# Shaping a nanobody against a nematode gamma-soluble NSF attachment protein

Target sequence: MQEPGRVCQLTTALVLVQLARGDSVAAMKSFQNSFRCEGFEHSEEARTCNALISTFESGDNKAFQEVLQRPILRTMDNEYLRLMKKLKVEDELKSSEHVGGGAEFVNQEGEEEDEDEDLK

Starting nanobody (VHH): QVQLQESGGGLVQAGGSLRLSCAASGGTSGINAMGWFRQAPGKEREFVAASIRILGSTYYADSVRGRFTISRDNAKNTVYLEMNSLKPEDTAVYYCAASSFNGLSENTKSLIDFWGQGTQVTVSS

A model of the two together, with the target as the first chain:
Amino acid sequence: MQEPGRVCQLTTALVLVQLARGDSVAAMKSFQNSFRCEGFEHSEEARTCNALISTFESGDNKAFQEVLQRPILRTMDNEYLRLMKKLKVEDELKSSEHVGGGAEFVNQEGEEEDEDEDLK
Amino acid sequence: QVQLQESGGGLVQAGGSLRLSCAASGGTSGINAMGWFRQAPGKEREFVAASIRILGSTYYADSVRGRFTISRDNAKNTVYLEMNSLKPEDTAVYYCAASSFNGLSENTKSLIDFWGQGTQVTVSS
Repeated sequence: MQEPGRVCQLTTALVLVQLARGDSVAAMKSFQNSFRCEGFEHSEEARTCNALISTFESGDNKAFQEVLQRPILRTMDNEYLRLMKKLKVEDELKSSEHVGGGAEFVNQEGEEEDEDEDLK
Repeated sequence: QVQLQESGGGLVQAGGSLRLSCAASGGTSGINAMGWFRQAPGKEREFVAASIRILGSTYYADSVRGRFTISRDNAKNTVYLEMNSLKPEDTAVYYCAASSFNGLSENTKSLIDFWGQGTQVTVSS
């Protein structure tokens, strides 16, 4: 089998749902398990799922939103498109630096909307 | 350019232990998975263990599960393989591997961006 199109699509949908629940451990497991399907490792879906998990876990909402704009995700069924509109990653630095994600933890409440275009 | 440097190989008697280290240097910011493959004489290079940076997830080949432990120091970009209860069939050249993907496994060898030069592990009876 050259391209496991159905497995690739199901994996992508599953990862999105699991990340929407905040369950990145499950998303990583689902992603790893999909490598049992020969050819998944070379698919655009694999590269996209990898990027989704990476940016979600790094707390980089700007990068995460850029991955959500990839064409392969924009062709999914409307239910997933609606899910992606509400899907975001919370920055661990919440308000300290609008233009970046980070590994810093700051106990600040509130959203800085004037800086959201660069970083949440 | 990323460079991987293995150390800690050697000769040990069956039942013994060794600890391998692999330090990554250069532009390492894109490395997510680090781990180990091994190649015995006349055989294909095979997966041993992987550590994923962002979740701390670890994966092991069935032949080493329970005997080998992989760990990672992200600050040093270094991965360690503690090998216990060594058997003669563990004799191989052990290669460090690094990838931008969040996975290293038997099916992802083609996704490995960087390989070390290898360190010999020999387990005598």

The target, identified by orthology to a human protein, comes from Rhabditida, and this sequence may be a single domain. Residues are numbered sequentially along each chain, not by an antibody scheme. All structures and binding outcomes here are predictions, with no measurements behind them.

The site is mostly helical. The binder's CDR2 loop lies against target Ser24, Val25, Met28, Gln32 and Glu57. Its CDR3 loop covers target Phe31, Phe35, Ala46, Arg47 and Asn50, and also reaches Met28, Gln32, Glu41 and Ser54. Substitutions always refer to the binder, and each mutant is built on and compared with the working design, the best so far.

## CDR3 and the target's phenylalanines

What does F101W+L111I do to the starting design?

Result: A predicted gain, and the mutant becomes the working design. Binder Trp101 meets the same target residues as the phenylalanine did: Phe31, Phe35, Ala46, Arg47 and Asn50. Binder Ile111 inherits leucine's contact with target Glu41. The larger ring may fill its site better, but neither substitution is tested alone.

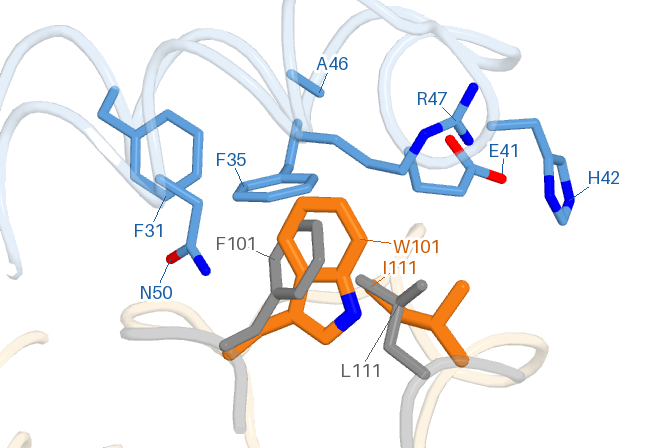
F101W+L111I near target Phe31, Phe35, Glu41 and Asn50, with old side chains gray, new ones orange and target residues blue. Each close-up shows one of several predicted models, with close polar atoms joined by dashes; only those that persist from model to model count as bonds in the text.

How does N102L+G103I, in the middle of CDR3, fare?

Result: The modelled interaction gets stronger, and both substitutions are kept. Binder Asn102 hydrogen-bonded to target Asn50 and Ser54. Leucine gives up the side-chain bonds but packs against Met28, Phe31, Asn50 and Ile53, while its backbone bonds to Gln32 and Asn50. Binder Ile103 rests on target Gln32 and Phe35, which glycine only grazed. Together they plausibly bury more nonpolar surface.

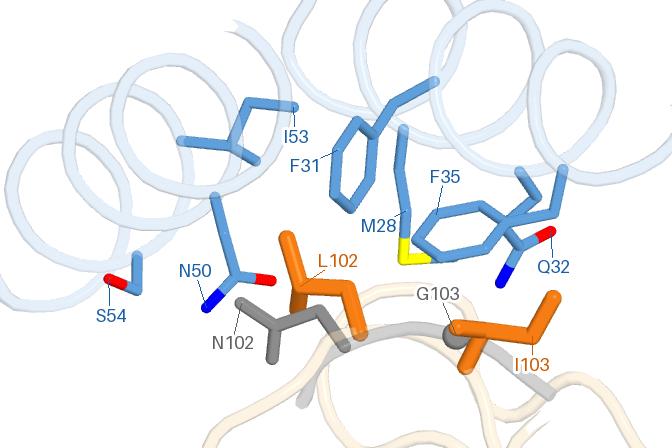
N102L+G103I beside target Met28, Phe31, Gln32, Phe35, Asn50 and Ile53.

## CDR2 near Val25 and Met28

What follows from L55S+S57K?

Result: A large predicted loss. Binder Leu55 covered target Val25 and Met28, whereas serine hardly reaches Met28 or Glu57. Lysine at 57 only brushes Val25, much as serine brushed Met28. The pose shifts, and the pair seems to remove packing without supplying a replacement.

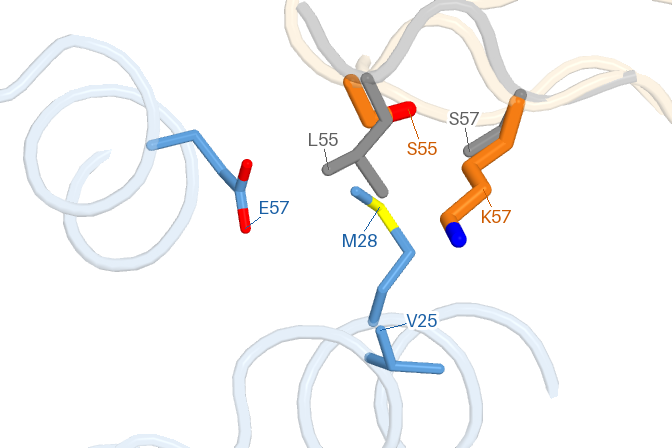
L55S+S57K near target Val25, Met28 and Glu57, with the old binder overlaid on the new pose.

How does I54V+L55D compare with the working design?

Result: The calculation sees little difference, so the working design stays. Binder Val54 keeps isoleucine's contact with target Glu57, and Asp55 still lies against Met28 but leaves Val25. Leucine is evidently not indispensable at 55.

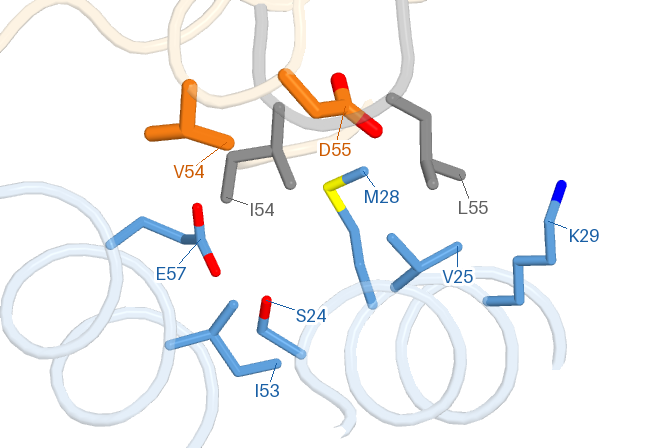
I54V+L55D among target Ser24, Val25, Met28 and Glu57.

## The middle of the site

What happens with Y59N in CDR2 and L102T in CDR3, together Y59N+L102T?

Result: The pair is predicted to weaken binding. Binder Asn59 scarcely reaches target Gln32, to which tyrosine hydrogen-bonded. Binder Thr102 bonds to target Asn50 and touches Ser54, but abandons Met28, Phe31 and Ile53. Polar contacts may be a poor exchange for that hydrophobic cluster.

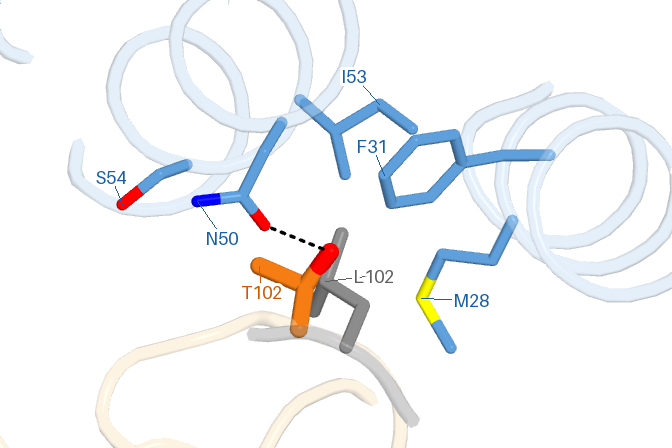
L102T with target Met28, Phe31, Asn50, Ile53 and Ser54.

And I52L+L102A, in the same two loops?

Result: This mutant is disfavored by the calculation. Binder Ala102 retains only a backbone bond to target Asn50, and Leu52 loosens isoleucine's contact with Met28. The pose shifts. Binder Ile103 picks up Met28 and Phe31, apparently without making up for the missing packing.

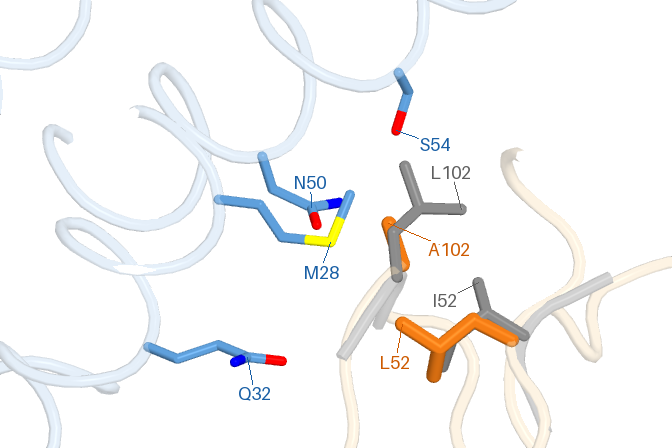
I52L+L102A near target Met28, Gln32 and Asn50, with the old binder overlaid on the new pose.

What is the effect of N32T+I103M, spanning CDR1 and CDR3?

Result: The modelled interaction gets weaker. Binder Thr32 loses asparagine's faint contact with target Ser54, while Met103 touches Gln32 and Phe35 as isoleucine did. The pose moves, but these contacts offer no clear cause.

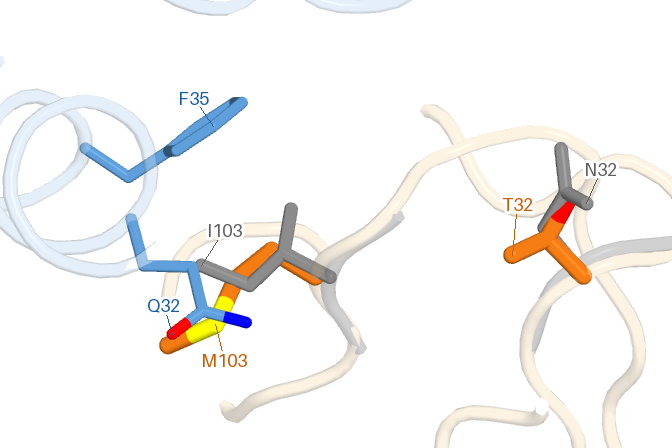
N32T+I103M with target Gln32 and Phe35, the old binder overlaid on the new pose.

What about I103F+T108S, both in CDR3?

Result: The calculation strongly disfavors it. Binder Phe103 still meets target Gln32 and Phe35, but Ser108 loses threonine's packing on Phe35. Either the missing methyl group or an awkward fit of the new ring could be responsible.

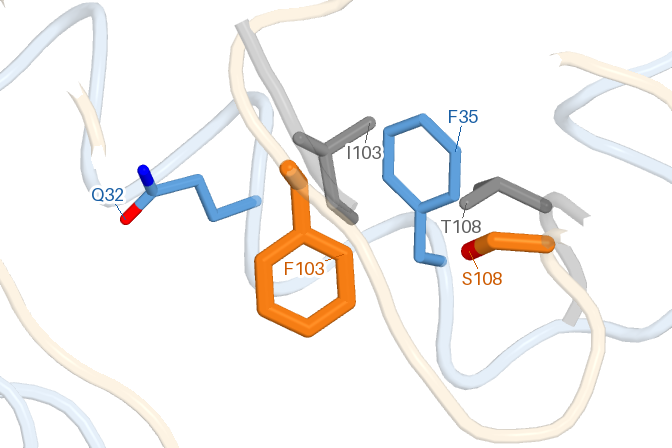
I103F+T108S beside target Gln32 and Phe35, with the old binder overlaid on the new pose.

## CDR2 and the Gln32 region

Does the charge reversal R53E in CDR2 matter?

Result: Predicted binding is essentially unchanged, and the substitution is not kept. Neither side chain makes a lasting target contact, which probably explains the tolerance.

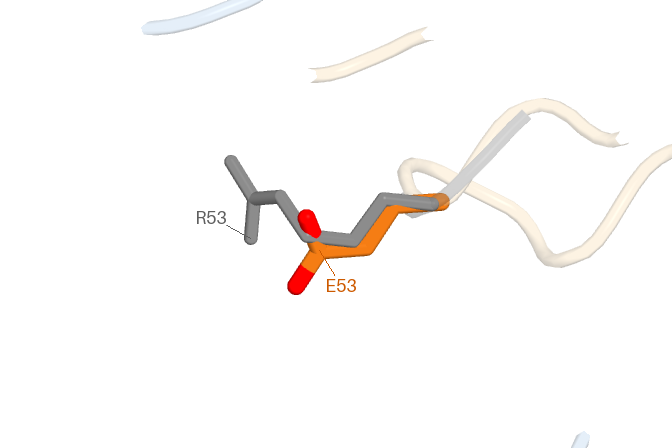
R53E, with the old binder overlaid on the new pose and no target residue close enough to draw.

How does L55N+I103H perform?

Result: A predicted loss. Binder Asn55 leaves target Val25 and barely reaches Met28, while His103 retains Gln32 and Phe35. Lost contact with Met28, which aspartate preserved, may matter, though histidine could contribute too.

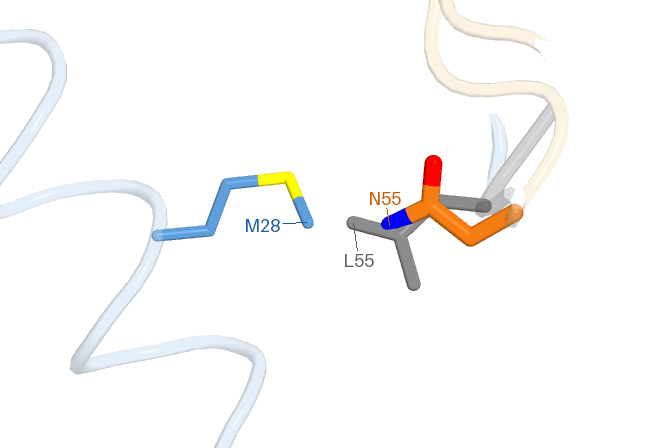
L55N next to target Met28, with the old binder overlaid on the new pose.

What comes of removing a hydroxyl with Y59F?

Result: The modelled interaction holds about level, and tyrosine stays. Binder Phe59 packs against target Gln32 instead of hydrogen-bonding to it, so that bond appears dispensable.

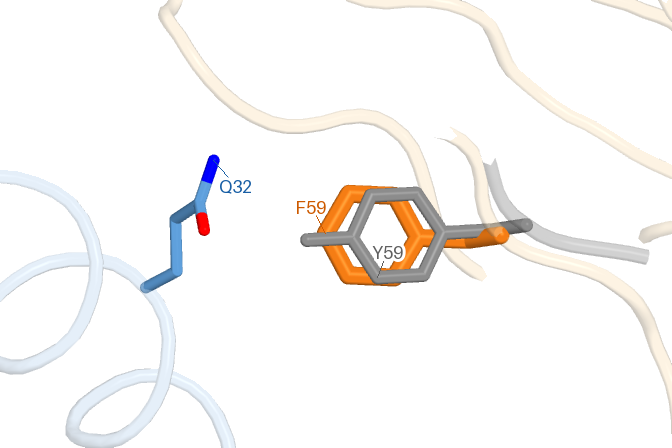
Y59F beside target Gln32.

What does I103T do on its own?

Result: Neither a predicted gain nor a loss, so isoleucine remains. Binder Thr103 gives up target Gln32 but keeps Phe35. Both residues branch at the beta carbon, unlike methionine, phenylalanine and histidine, so shape may count here, although those three came with other substitutions.

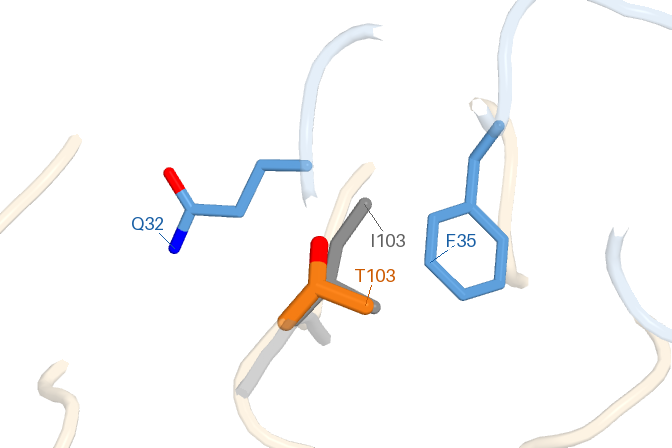
I103T with target Gln32 and Phe35.

## CDR2 from Met28 to Glu57

What happens when the two substitutions I52V+Y59F are combined?

Result: They are predicted to weaken binding. Binder Val52 still contacts target Met28, but the pose shifts, and Phe59 touches target Asp114 and Leu119 as well as Gln32. Because Y59F alone was neutral, suspicion falls on the shorter side chain at 52, or on the combination.

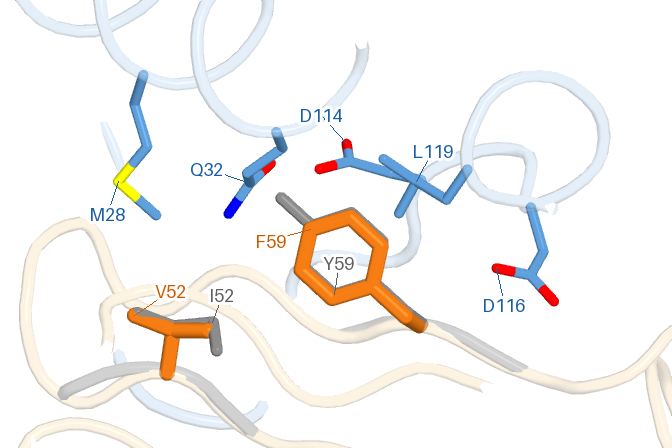
I52V+Y59F near target Met28, Gln32, Asp114 and Leu119, with the old binder overlaid on the new pose.

How does I54V+L55R fare?

Result: It is favored by the calculation and becomes the working design. Binder Arg55 keeps target Val25, leaves Met28, and forms a salt bridge and a backbone hydrogen bond with Glu57. In the shifted pose, binder Val54 extends from Glu57 to Ser24, Val25 and Met28. The same valine gave no gain alongside aspartate, which points to arginine, whose positive charge complements Glu57.

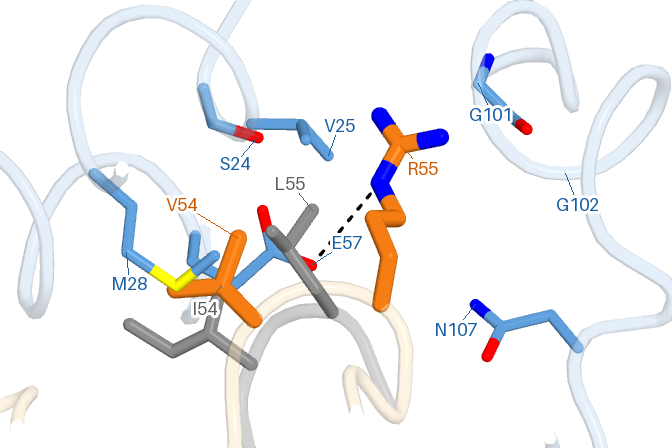
I54V+L55R among target Ser24, Val25, Met28 and Glu57, with the old binder overlaid on the new pose.

What does I52T+V54A do to this design?

Result: The modelled interaction gets much weaker. Binder Ala54 keeps only target Glu57, losing Ser24, Val25 and Met28, and Thr52 barely reaches Met28. The pose shifts again. Trimming both side chains probably strips CDR2 of much of its hydrophobic support.

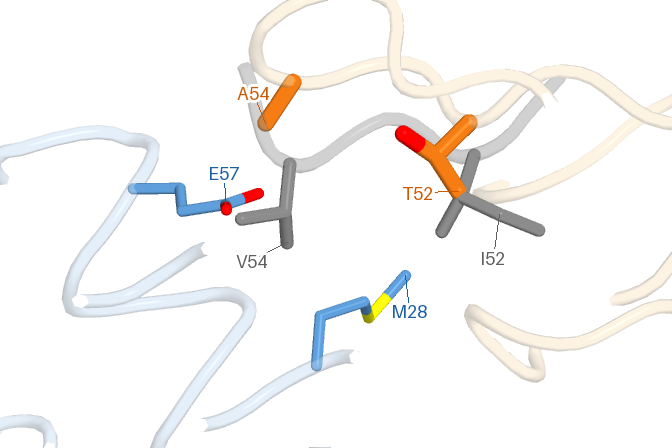
I52T+V54A near target Met28 and Glu57, with the old binder overlaid on the new pose.

What is the effect of S57Y, in the same loop?

Result: This substitution is predicted to strengthen binding and is kept. Binder Ser57 touched only target Met28. With some movement of the pose, tyrosine spreads across Val25, Met28 and Lys29 and hydrogen-bonds to Lys29. Its broad ring and polar tip seem suited to this mixed surface.

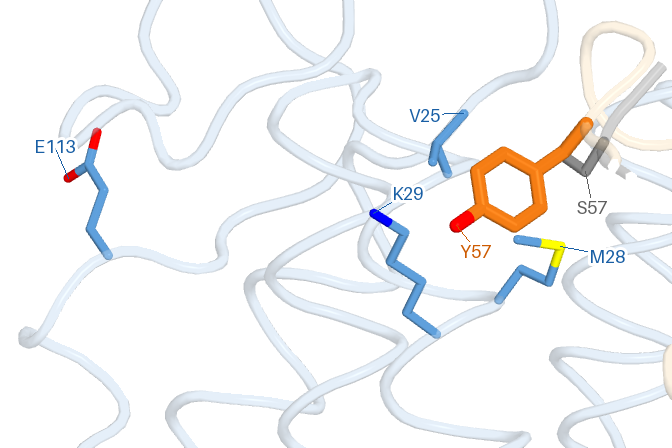
S57Y with target Val25, Met28 and Lys29.

## What the target wants

The best design overall carries I54V+L55R+S57Y+F101W+N102L+G103I+L111I. Its interface is modelled with confidence, and it shows a large predicted gain over the start.

Final sequence: QVQLQESGGGLVQAGGSLRLSCAASGGTSGINAMGWFRQAPGKEREFVAASIRVRGYTYYADSVRGRFTISRDNAKNTVYLEMNSLKPEDTAVYYCAASSWLILSENTKSIIDFWGQGTQVTVSS

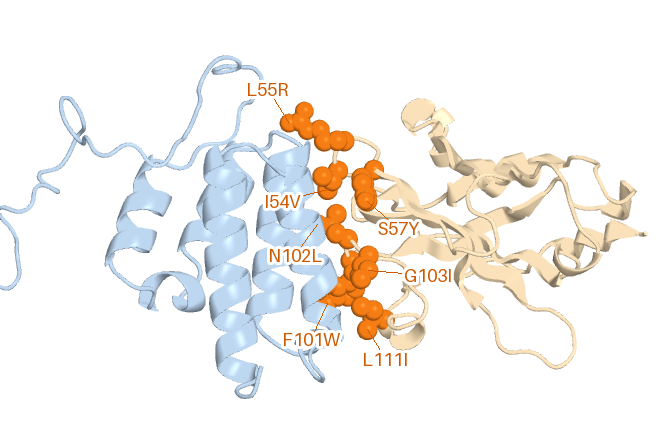
The final complex, with the target pale blue, the binder pale orange and side chains that differ from the start as orange spheres.

In CDR3, the predictions favor a large aromatic at binder position 101 against target Phe31 and Phe35, and leucine at 102 against Phe31 and Ile53, with backbone bonds to Gln32 and Asn50. Compact, branched residues at 103, 108 and 111 complete the cover of Phe35.

In CDR2, they favor isoleucine at 52 and valine at 54 over target Met28, arginine at 55 facing Glu57, and tyrosine at 57 reaching Lys29. Either tyrosine or phenylalanine serves at 59, and position 53 accepts either charge.

They disfavor mutants that shrink 54 to alanine, shrink 102 or 108, replace Ile52, put serine or asparagine at 55, or enlarge 103. These warnings come from paired substitutions, so each individual contribution remains uncertain.